# Nanobody substitutions against Paenibacillus phosphinothricin acetyltransferase

The nanobody covered a broad surface of phosphinothricin acetyltransferase from Paenibacillus, made up of a stretch near the N-terminus, a short helix with the proline-rich loop after it, and a second loop carrying tyrosines. All structures and binding effects described here were predicted by computation, and none was measured.

Target sequence: MAVQPVDQLVTRLSIMNDAQYLIEIDHLVWNDNNTPCVLKYGSRQQYLQDHPPGTQLVAMLGETICGYVGFQYPTYVPTNQHVYDIHIAIHPNYQGKGVGRKLIESMGDFARSQQIRKLTLRVLSTNKEAFQFYNKLGFVENGRLPEEFYINGQYVDDILMTYWL

Starting nanobody: QVQLVESGGGLVQAGGSLRLSCTASGYSISGFNMAWYRQAPGKERELVAAISGTGYTDYADSVKGRFTISRDNTKNTVSLQMDSLKPEDTAVYYCNARGRIYPGGGTENFWGQGTQVTVSS

The predicted pose of the binder on its target:
């Protein structure tokens, strides 16, 4: 039985030289169905301004970046620094292969090392596959902002999900 | 709202050192992802050194081993120690704080006015 690709994945914090590959993933992954705001990055410096080194965990298969989980505090007030707000993107060629589960597991380990108590994320109501994915991993819906966004002629809910560490 | 003020720039001979400082006012930089950028005439502003809210650091290849970024949350400052300076390091240096981001884009960035560093032969 061949070793599954997820068994060979290594995760690490992002570095400046990841930028061009992370731009490719972002341009392939984010769209009007899964985010309220899609940017097309024109340079690695523009990307690094939004995504400086150390703000993402990247999944590596050999030298190839397969996906990432970005993390940040929900706000920058001191009383909120026990929570990470996260988002995940997986290169289409590596979707459905356990990369997402590996990234969430690594995010949990890193977050615990930083004294984080919970992970939160937002999922658009139009992104039913992501909702099911997070639900299977143990995230639970703990809030919903009805009709929070207007995208492509329809109102879209913003679903809040939580995973306790 | 956040105001960032750089200091410590100036003229220095090649091989010399400078220490840049960035002081924030308006609110605490604790937890912010901080960085130093530079821009030489006719060039794109480029990331030089970054220090995350968790203390993780990374550097552009052109400055690794010569520059050191650090932060002092109690003084609300970020510093860039620049050693073994080269004429190619001549630029305006900018302090940056990165706030919240949405997936796929959309972010809050705060910038200082910049401080000139000139490295002579």
């Amino acid at each position: 039985m061949a070793v599954q690709p997820v068994d060979q994945l290594v995760t690490r914090l992002s570095i400046m030289n990841d930028a061009q590959y992370l731009i490719e993933i972002d341009h392939l992954v984010w769209n009007d169905n899964n985010t309220p705001c899609v940017l097309k990055y024109g340079s690695r410096q523009q990307y690094l301004q939004d995504h400086p080194p150390g703000t993402q965990l990247v999944a590596m298969l050999g030298e190839t970046i397969c996906g990432y989980v970005g993390f940040q505090y929900p706000t920058y007030v001191p009383t909120n620094q026990h929570v990470y707000d996260i988002h995940i993107a997986i290169h289409p060629n590596y979707q459905g292969k356990g990369v997402g589960r590996k990234l969430i597991e690594s995010m949990g380990d890193f977050a615990r090392s930083q004294q984080i108590r919970k992970l939160t994320l937002r999922v658009l109501s139009t992104n039913k596959e992501a909702f099911q994915f997070y639900n299977k991993l143990g995230f639970v819906e703990n809030g919903r902002l009805p009709e929070e966004f207007y995208i492509n002629g329809q109102y879209v809910d913003d679903i809040l999900m939580t995973y306790w560490l | 709202q956040v105001q960032l003020v750089e200091s410590g720039g100036g003229l220095v001979q090649a091989g010399g050192s400078l220490r840049l400082s960035c002081t924030a006012s308006g609110y605490s930089i604790s937890g912010f992802n901080m960085a130093w950028y530079r821009q030489a005439p006719g060039k794109e502003r480029e990331l030089v050194a970054a220090i995350s809210g968790t203390g993780y650091t990374d550097y552009a290849d052109s400055v690794k081993g010569r520059f050191t970024i650090s932060r002092d949350n109690t003084k609300n400052t970020v510093s860039l120690q620049m050693d073994s300076l080269k004429p190619e390091d001549t630029a305006v240096y900018y302090c940056n704080a990165r706030g919240r981001i949405y997936p796929g884009g959309g972010t809050e960035n705060f910038w200082g006015q910049g401080t000139q560093v000139t490295v002579s032969s």

Numbering runs sequentially along each chain, without an antibody scheme. Each variant was built on, and compared with, the best design up to that point, called the working design.

## CDR3 beside the target's Gln72

With the substitution of isoleucine 101 to glycine, predicted affinity for the target increased. The binder's Ile101 had packed against the target's His51 and His87. Glycine gave up that packing but kept the backbone hydrogen bond to the target's Gln72. Further along CDR3, Gly105 gained a hydrogen bond to the target's Tyr41, and Thr107 bonded to the target's Asp50, although the binder's Tyr37 stopped packing on the target's Gln49. Removing a branched side chain may have let the loop settle more comfortably. This variant became the working design.

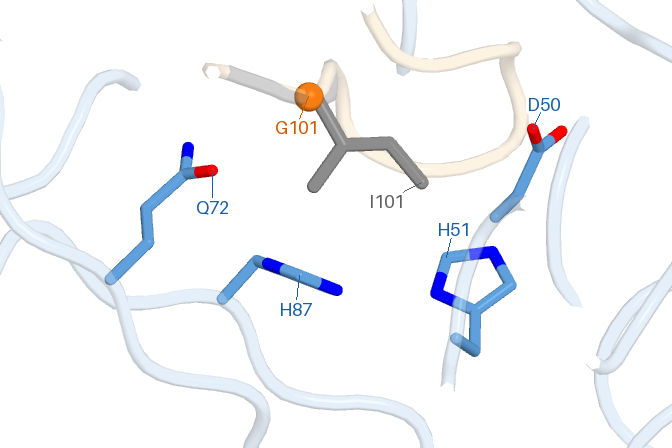
Isoleucine 101 to glycine, with the old side chain in gray, the new residue in orange and the target's Asp50, His51, Gln72 and His87 in blue. Each close-up shows one of several predicted models, with close polar atoms joined by dashes; the text follows the consensus of the predictions, so the two can differ.

## CDR2 against the target's Leu13 to Met16 and Pro53

Once serine 52 to glutamate and tyrosine 59 to tryptophan were introduced, the predicted interaction weakened sharply. The binder's Ser52 had only grazed the target's Pro53 and Gly54, and its Tyr59 had only brushed the target's Met16. The variant had no reliable binding pose. Both replacements were larger and one added a charge, so crowding was plausible, but neither could be blamed individually.

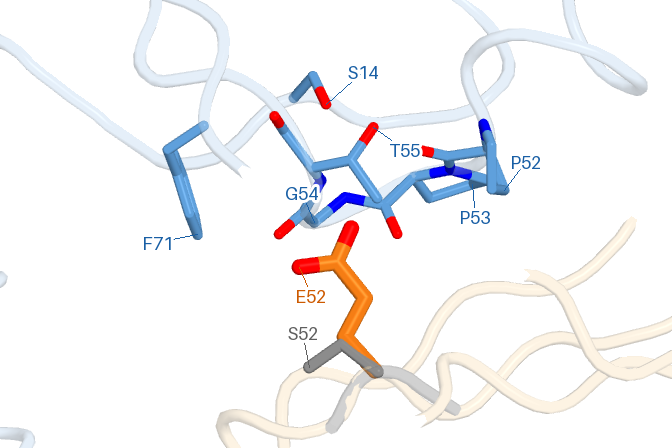
Serine 52 to glutamate, laid onto the earlier design's pose near the target's Pro52, Pro53, Gly54 and Thr55.

Next came aspartate 58 to asparagine, and the result was predicted to be a far looser binder than the working design. The binder's Asp58 had lain against the target's Ile15 and Pro53 while hydrogen bonding to the backbone of Met16. With asparagine, the complex could not be modelled with confidence. The two side chains are nearly the same size, which suggested that the charged carboxylate mattered, perhaps as a stronger acceptor for a backbone NH.

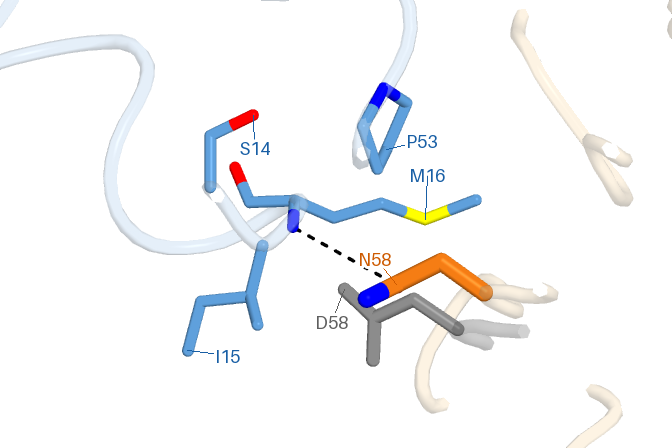
Aspartate 58 to asparagine beside the target's Ser14, Ile15, Met16 and Pro53.

Tyrosine 56 to arginine was flagged by the prediction as much weaker than the working design. The binder's tyrosine had rested on the target's Leu13, Pro53 and Gly54 and hydrogen bonded to the backbone of Ser14. No dependable pose emerged for arginine. A flexible, charged chain was probably a poor replacement for a flat ring on this largely nonpolar patch.

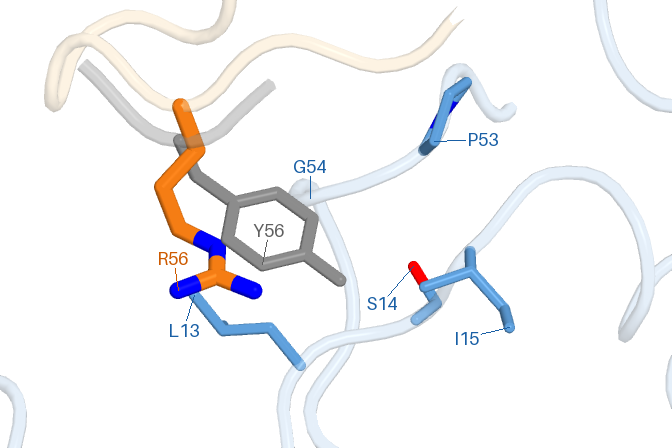
Tyrosine 56 to arginine among the target's Leu13, Ser14, Pro53 and Gly54.

## CDR3 along the target's Pro74 and Tyr76

When the binder carried glycine 99 to aspartate and arginine 100 to lysine, it was expected to bind less strongly. Its Gly99 had made a backbone hydrogen bond to the target's Tyr76, whereas aspartate only packed there. Its Arg100 had bonded to the backbone of the target's Pro74 and packed on Pro74 and Tyr76. Lysine packed on Gln72 and Pro74 without that bond, and stayed near the like charge of the target's Arg122. The binder's Thr107 also lost its backbone bond to the target's Asp50. The missing hydrogen bonds could explain the decline, though the two substitutions were never separated.

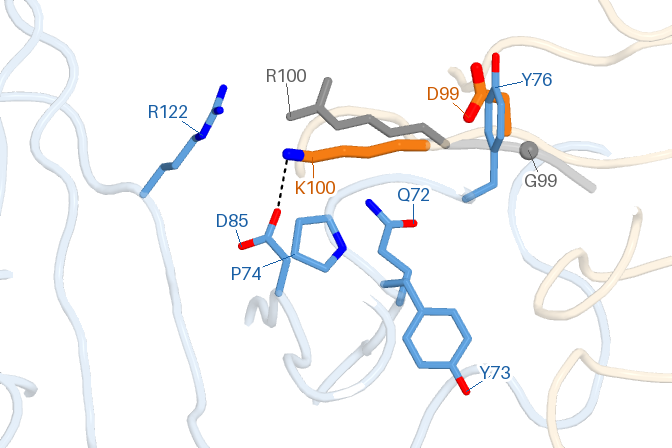
Glycine 99 to aspartate and arginine 100 to lysine, with the target's Gln72, Pro74, Tyr76, Asp85 and Arg122.

## The target's Ile15 and Met16, and contacts elsewhere

My read on serine 30 to alanine with aspartate 58 to tyrosine was a large predicted loss in affinity. The binder's Ser30 had hydrogen bonded to the target's Gln81 through its backbone, which alanine could in principle still do. Tyrosine put a bulky ring where the carboxylate had met the target's Met16. The pose became too uncertain to interpret, leaving position 58 the likelier but unproven cause.

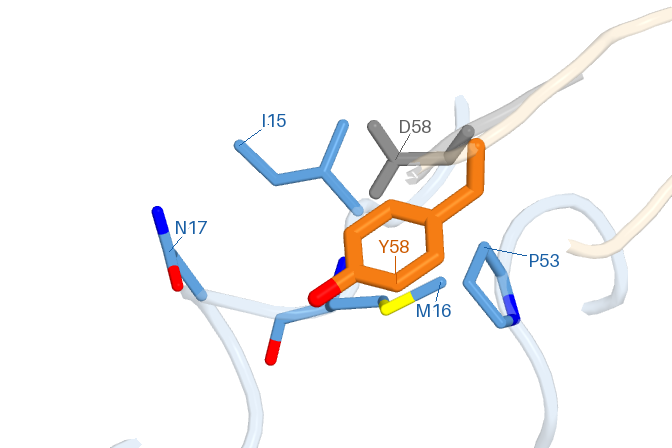
Aspartate 58 to tyrosine, superimposed on the earlier design's pose by the target's Ile15, Met16, Asn17 and Pro53.

With asparagine 33 to aspartate and aspartate 58 to asparagine, computed affinity fell steeply. The binder's Asn33 had packed on the target's Thr55, but the variant gave no trustworthy pose. The swap preserved net charge, so an acid elsewhere apparently could not stand in for Asp58. The effect of Asp33 itself remained unknown.

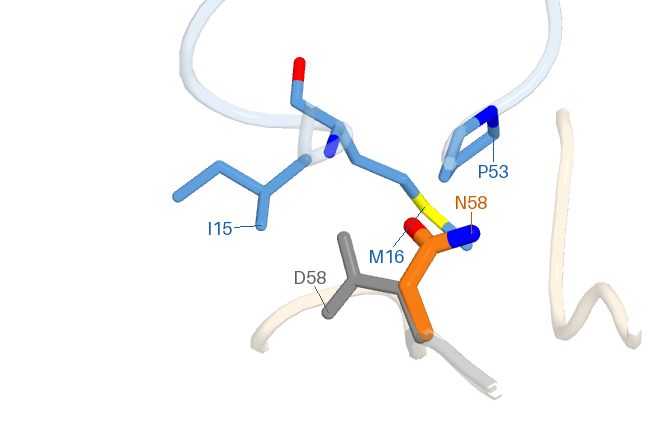
Aspartate 58 to asparagine, placed on the earlier design's pose next to the target's Ile15, Met16 and Pro53.

Once aspartate 58 to asparagine was combined with glycine 101 to isoleucine, the modelled interaction became far weaker. This restored the original CDR3, and again no convincing pose formed. The penalty for asparagine at 58 therefore did not seem to depend on glycine at 101.

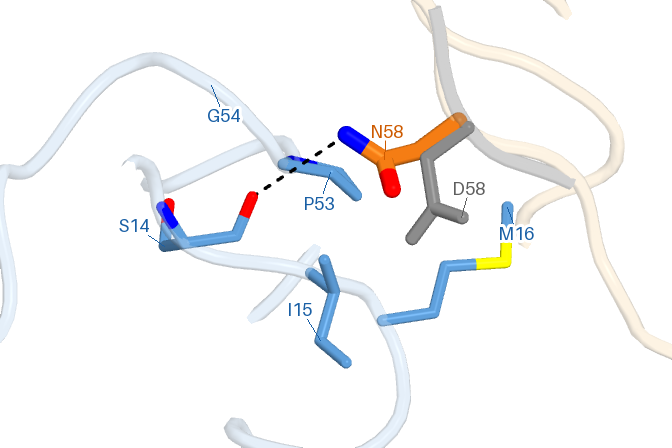
Aspartate 58 to asparagine with the target's Ser14, Ile15, Met16, Pro53 and Gly54.

The next variant paired tyrosine 56 to methionine with aspartate 58 to phenylalanine, and it was a much looser binder in the prediction. Its placement on the target was unresolved. Both new side chains were hydrophobic, but neither could reproduce the hydrogen bonds to the backbone of the target's Ser14 and Met16, so nonpolar packing alone seemed insufficient.

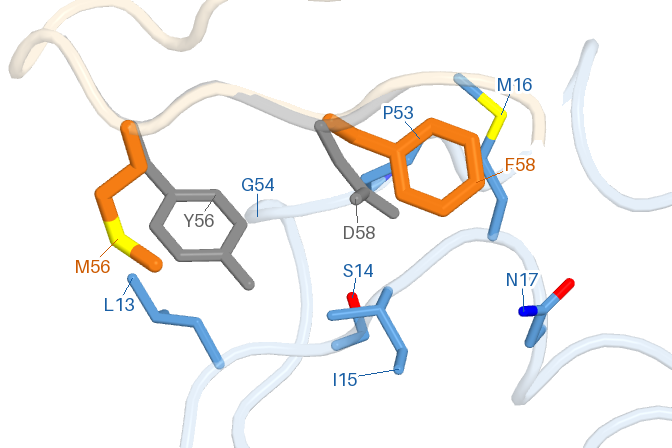
Tyrosine 56 to methionine and aspartate 58 to phenylalanine, laid onto the earlier design's pose along the target's Leu13 to Asn17, Pro53 and Gly54.

Aspartate 58 to phenylalanine on its own came out as probably far weaker than the working design. Here too the pose was unreliable. The ring might have suited the target's Ile15 and Pro53, but it offered no acceptor for the Met16 backbone and may have been too large. The working design still carried only Gly101.

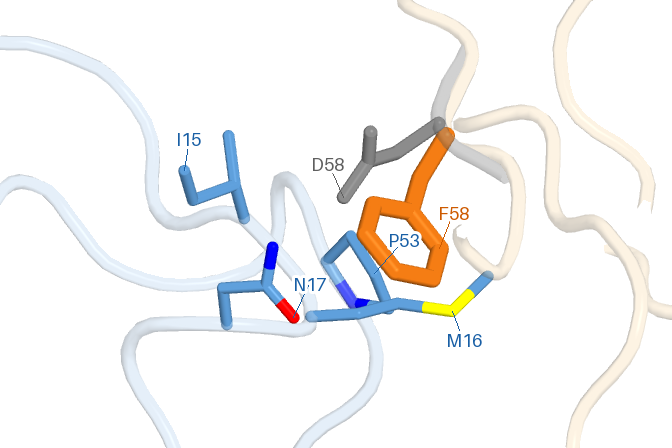
Aspartate 58 to phenylalanine, overlaid on the earlier design's pose near the target's Ile15, Met16, Asn17 and Pro53.

## The tip of CDR3

When proline 103 to glycine was made, the binder was predicted to hold the target much less strongly. Its Pro103 had packed on the target's Trp30 and His87 and made a backbone hydrogen bond to Thr35. Glycine made no lasting contact, and the binder's Arg100 and Gly101 lost their bonds to the target's Pro74 and Gln72. New contacts, including the binder's Tyr27 on the target's Tyr76, did not compensate. Another glycine may have left an already glycine-rich loop too mobile.

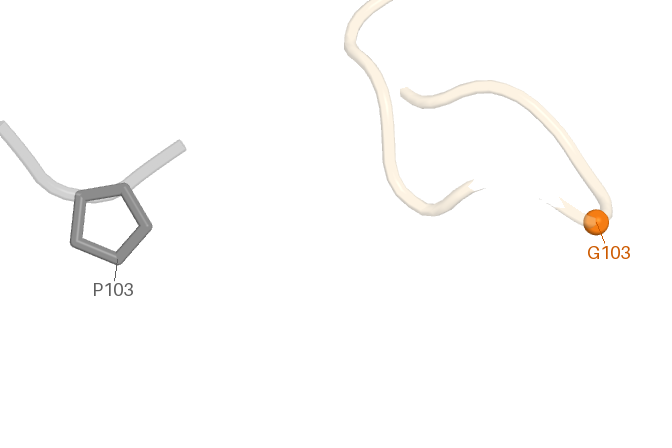
Proline 103 to glycine, with the old binder laid onto the new pose and no target residue close enough to draw.

My read on proline 103 to phenylalanine with glycine 105 to tyrosine was a large predicted gain in affinity. Neither new ring touched the target consistently, so the proline's contacts disappeared, as did the bond from the binder's Gly105 to the target's Tyr41. A few peripheral hydrogen bonds also went, while the binder's Tyr27 now packed across the target's Tyr76, Val77 and Pro78. The contacts did not fully explain the gain. The rings may have reshaped or steadied CDR3, but neither could be credited alone. Both joined Gly101 in the working design.

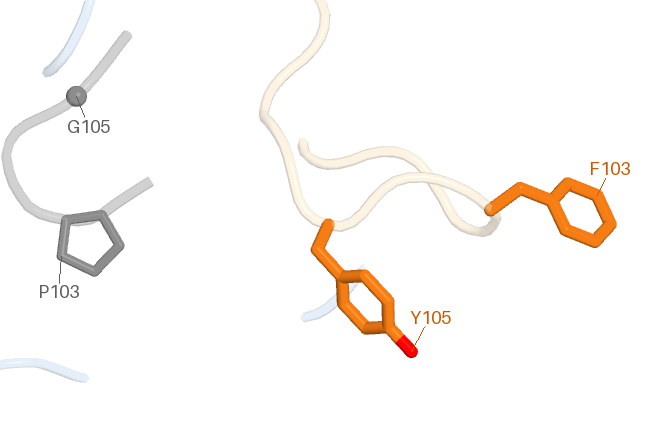
Proline 103 to phenylalanine and glycine 105 to tyrosine, with the old binder laid onto the new pose and no target residue near enough to show.

## The target's Gln49 to Gly54

With threonine 57 to proline and arginine 98 to lysine, predicted affinity stayed about level. The binder's position 57 had no stable contact before or after. Its Arg98 had packed on the target's Gln49, Asp50 and Pro52, bonded to the backbone of the first two, and formed a salt bridge with Asp50. Lysine kept only the Gln49 and Pro52 contacts, and the binder's Tyr56 slipped off the target's Pro53. The salt bridge seemed dispensable, but neither substitution was kept.

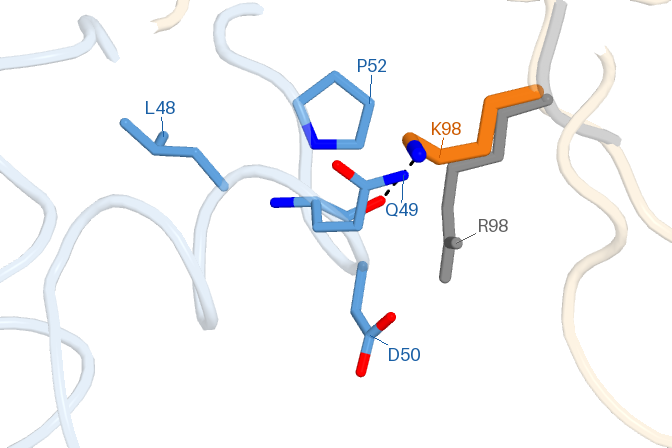
Arginine 98 to lysine beside the target's Leu48, Gln49, Asp50 and Pro52.

Once tyrosine 56 to arginine was introduced into this newer working design, the computed interaction weakened greatly. This time the contacts could be read. Arginine still packed on the target's Leu13 but lost Pro53, Gly54 and the hydrogen bond to Ser14. Added packing by the binder's Glu46 and Asp58 did not make up for it, supporting the inference that the tyrosine's ring and hydroxyl suited this site.

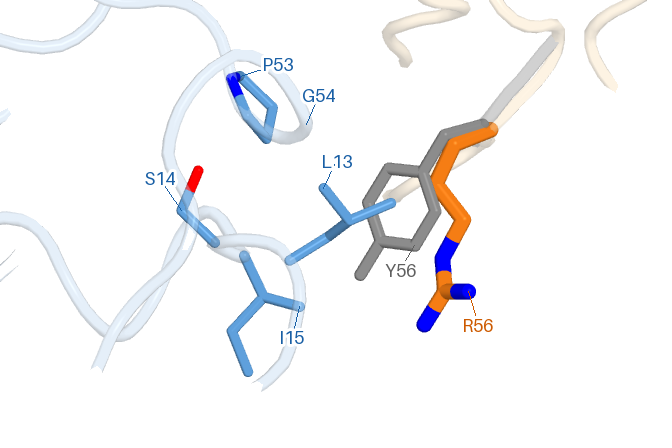
Tyrosine 56 to arginine against the target's Leu13, Ser14, Ile15, Pro53 and Gly54.

Arginine 98 to tyrosine was evaluated next, and the variant was predicted to bind about as tightly as the working design. Tyrosine kept the packing on the target's Asp50 and Pro52 and the bond to the Asp50 backbone, but lost the salt bridge and the Gln49 contacts. The binder's Trp111 picked up packing on the target's Gln49, and its Glu44 bonded to the target's Ser43. A positive charge at 98 appeared unnecessary, and the working design stayed unchanged.

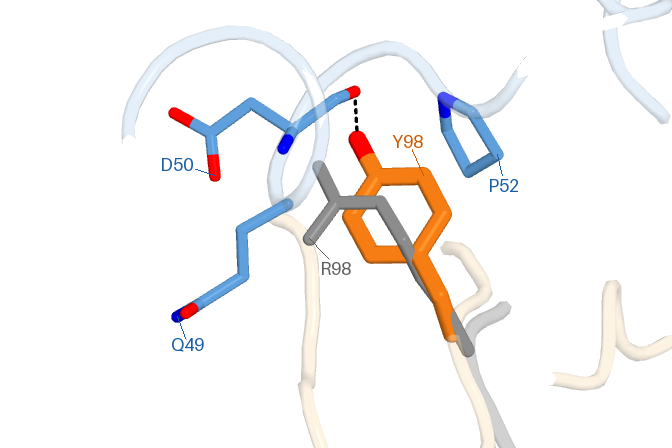
Arginine 98 to tyrosine with the target's Gln49, Asp50 and Pro52.

## What the target wants from a binder

The best design combined isoleucine 101 to glycine, proline 103 to phenylalanine and glycine 105 to tyrosine. It had a confidently modelled interface and was predicted to bind far better than the starting nanobody.

Best design: QVQLVESGGGLVQAGGSLRLSCTASGYSISGFNMAWYRQAPGKERELVAAISGTGYTDYADSVKGRFTISRDNTKNTVSLQMDSLKPEDTAVYYCNARGRGYFGYGTENFWGQGTQVTVSS

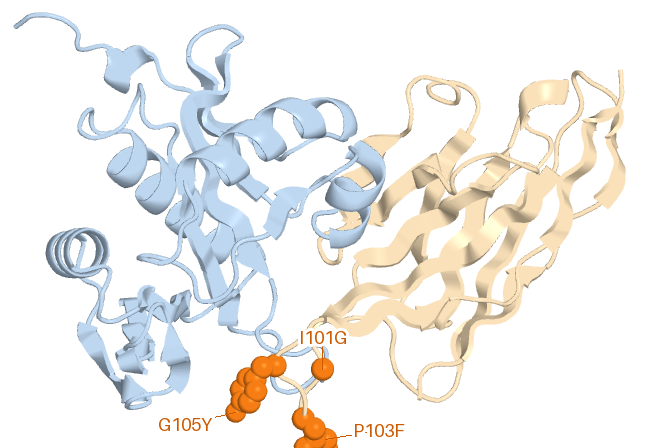
The whole final complex, with the target in pale blue, the binder in pale orange and the side chains that differ from the start as orange spheres.

The predictions favored keeping the binder's Tyr56 and Asp58, which combined packing around the target's Pro53 with hydrogen bonds to the backbone of Ser14 and Met16. Position 56 appeared to need an aromatic ring with a hydrogen-bonding tip, and position 58 a small acid. The binder's Leu47 added nonpolar packing on the target's Met16, Leu48 and Pro53, though it was never varied.

Around the target's Pro74 to Pro78, the best design used its Tyr27, Phe32, Arg100 and Tyr102, with Arg100 also forming a salt bridge to the target's Asp85. Within CDR3, the predictions favored glycine at 101 and the aromatic pair at 103 and 105. Position 98 tolerated arginine, lysine or tyrosine, each able to reach the target's Pro52 and bond to nearby backbone.

The predictions argued against arginine at 56, an amide or ring at 58, and glycine at 103. They also disfavored the pairs Glu52 with Trp59 and Asp99 with Lys100.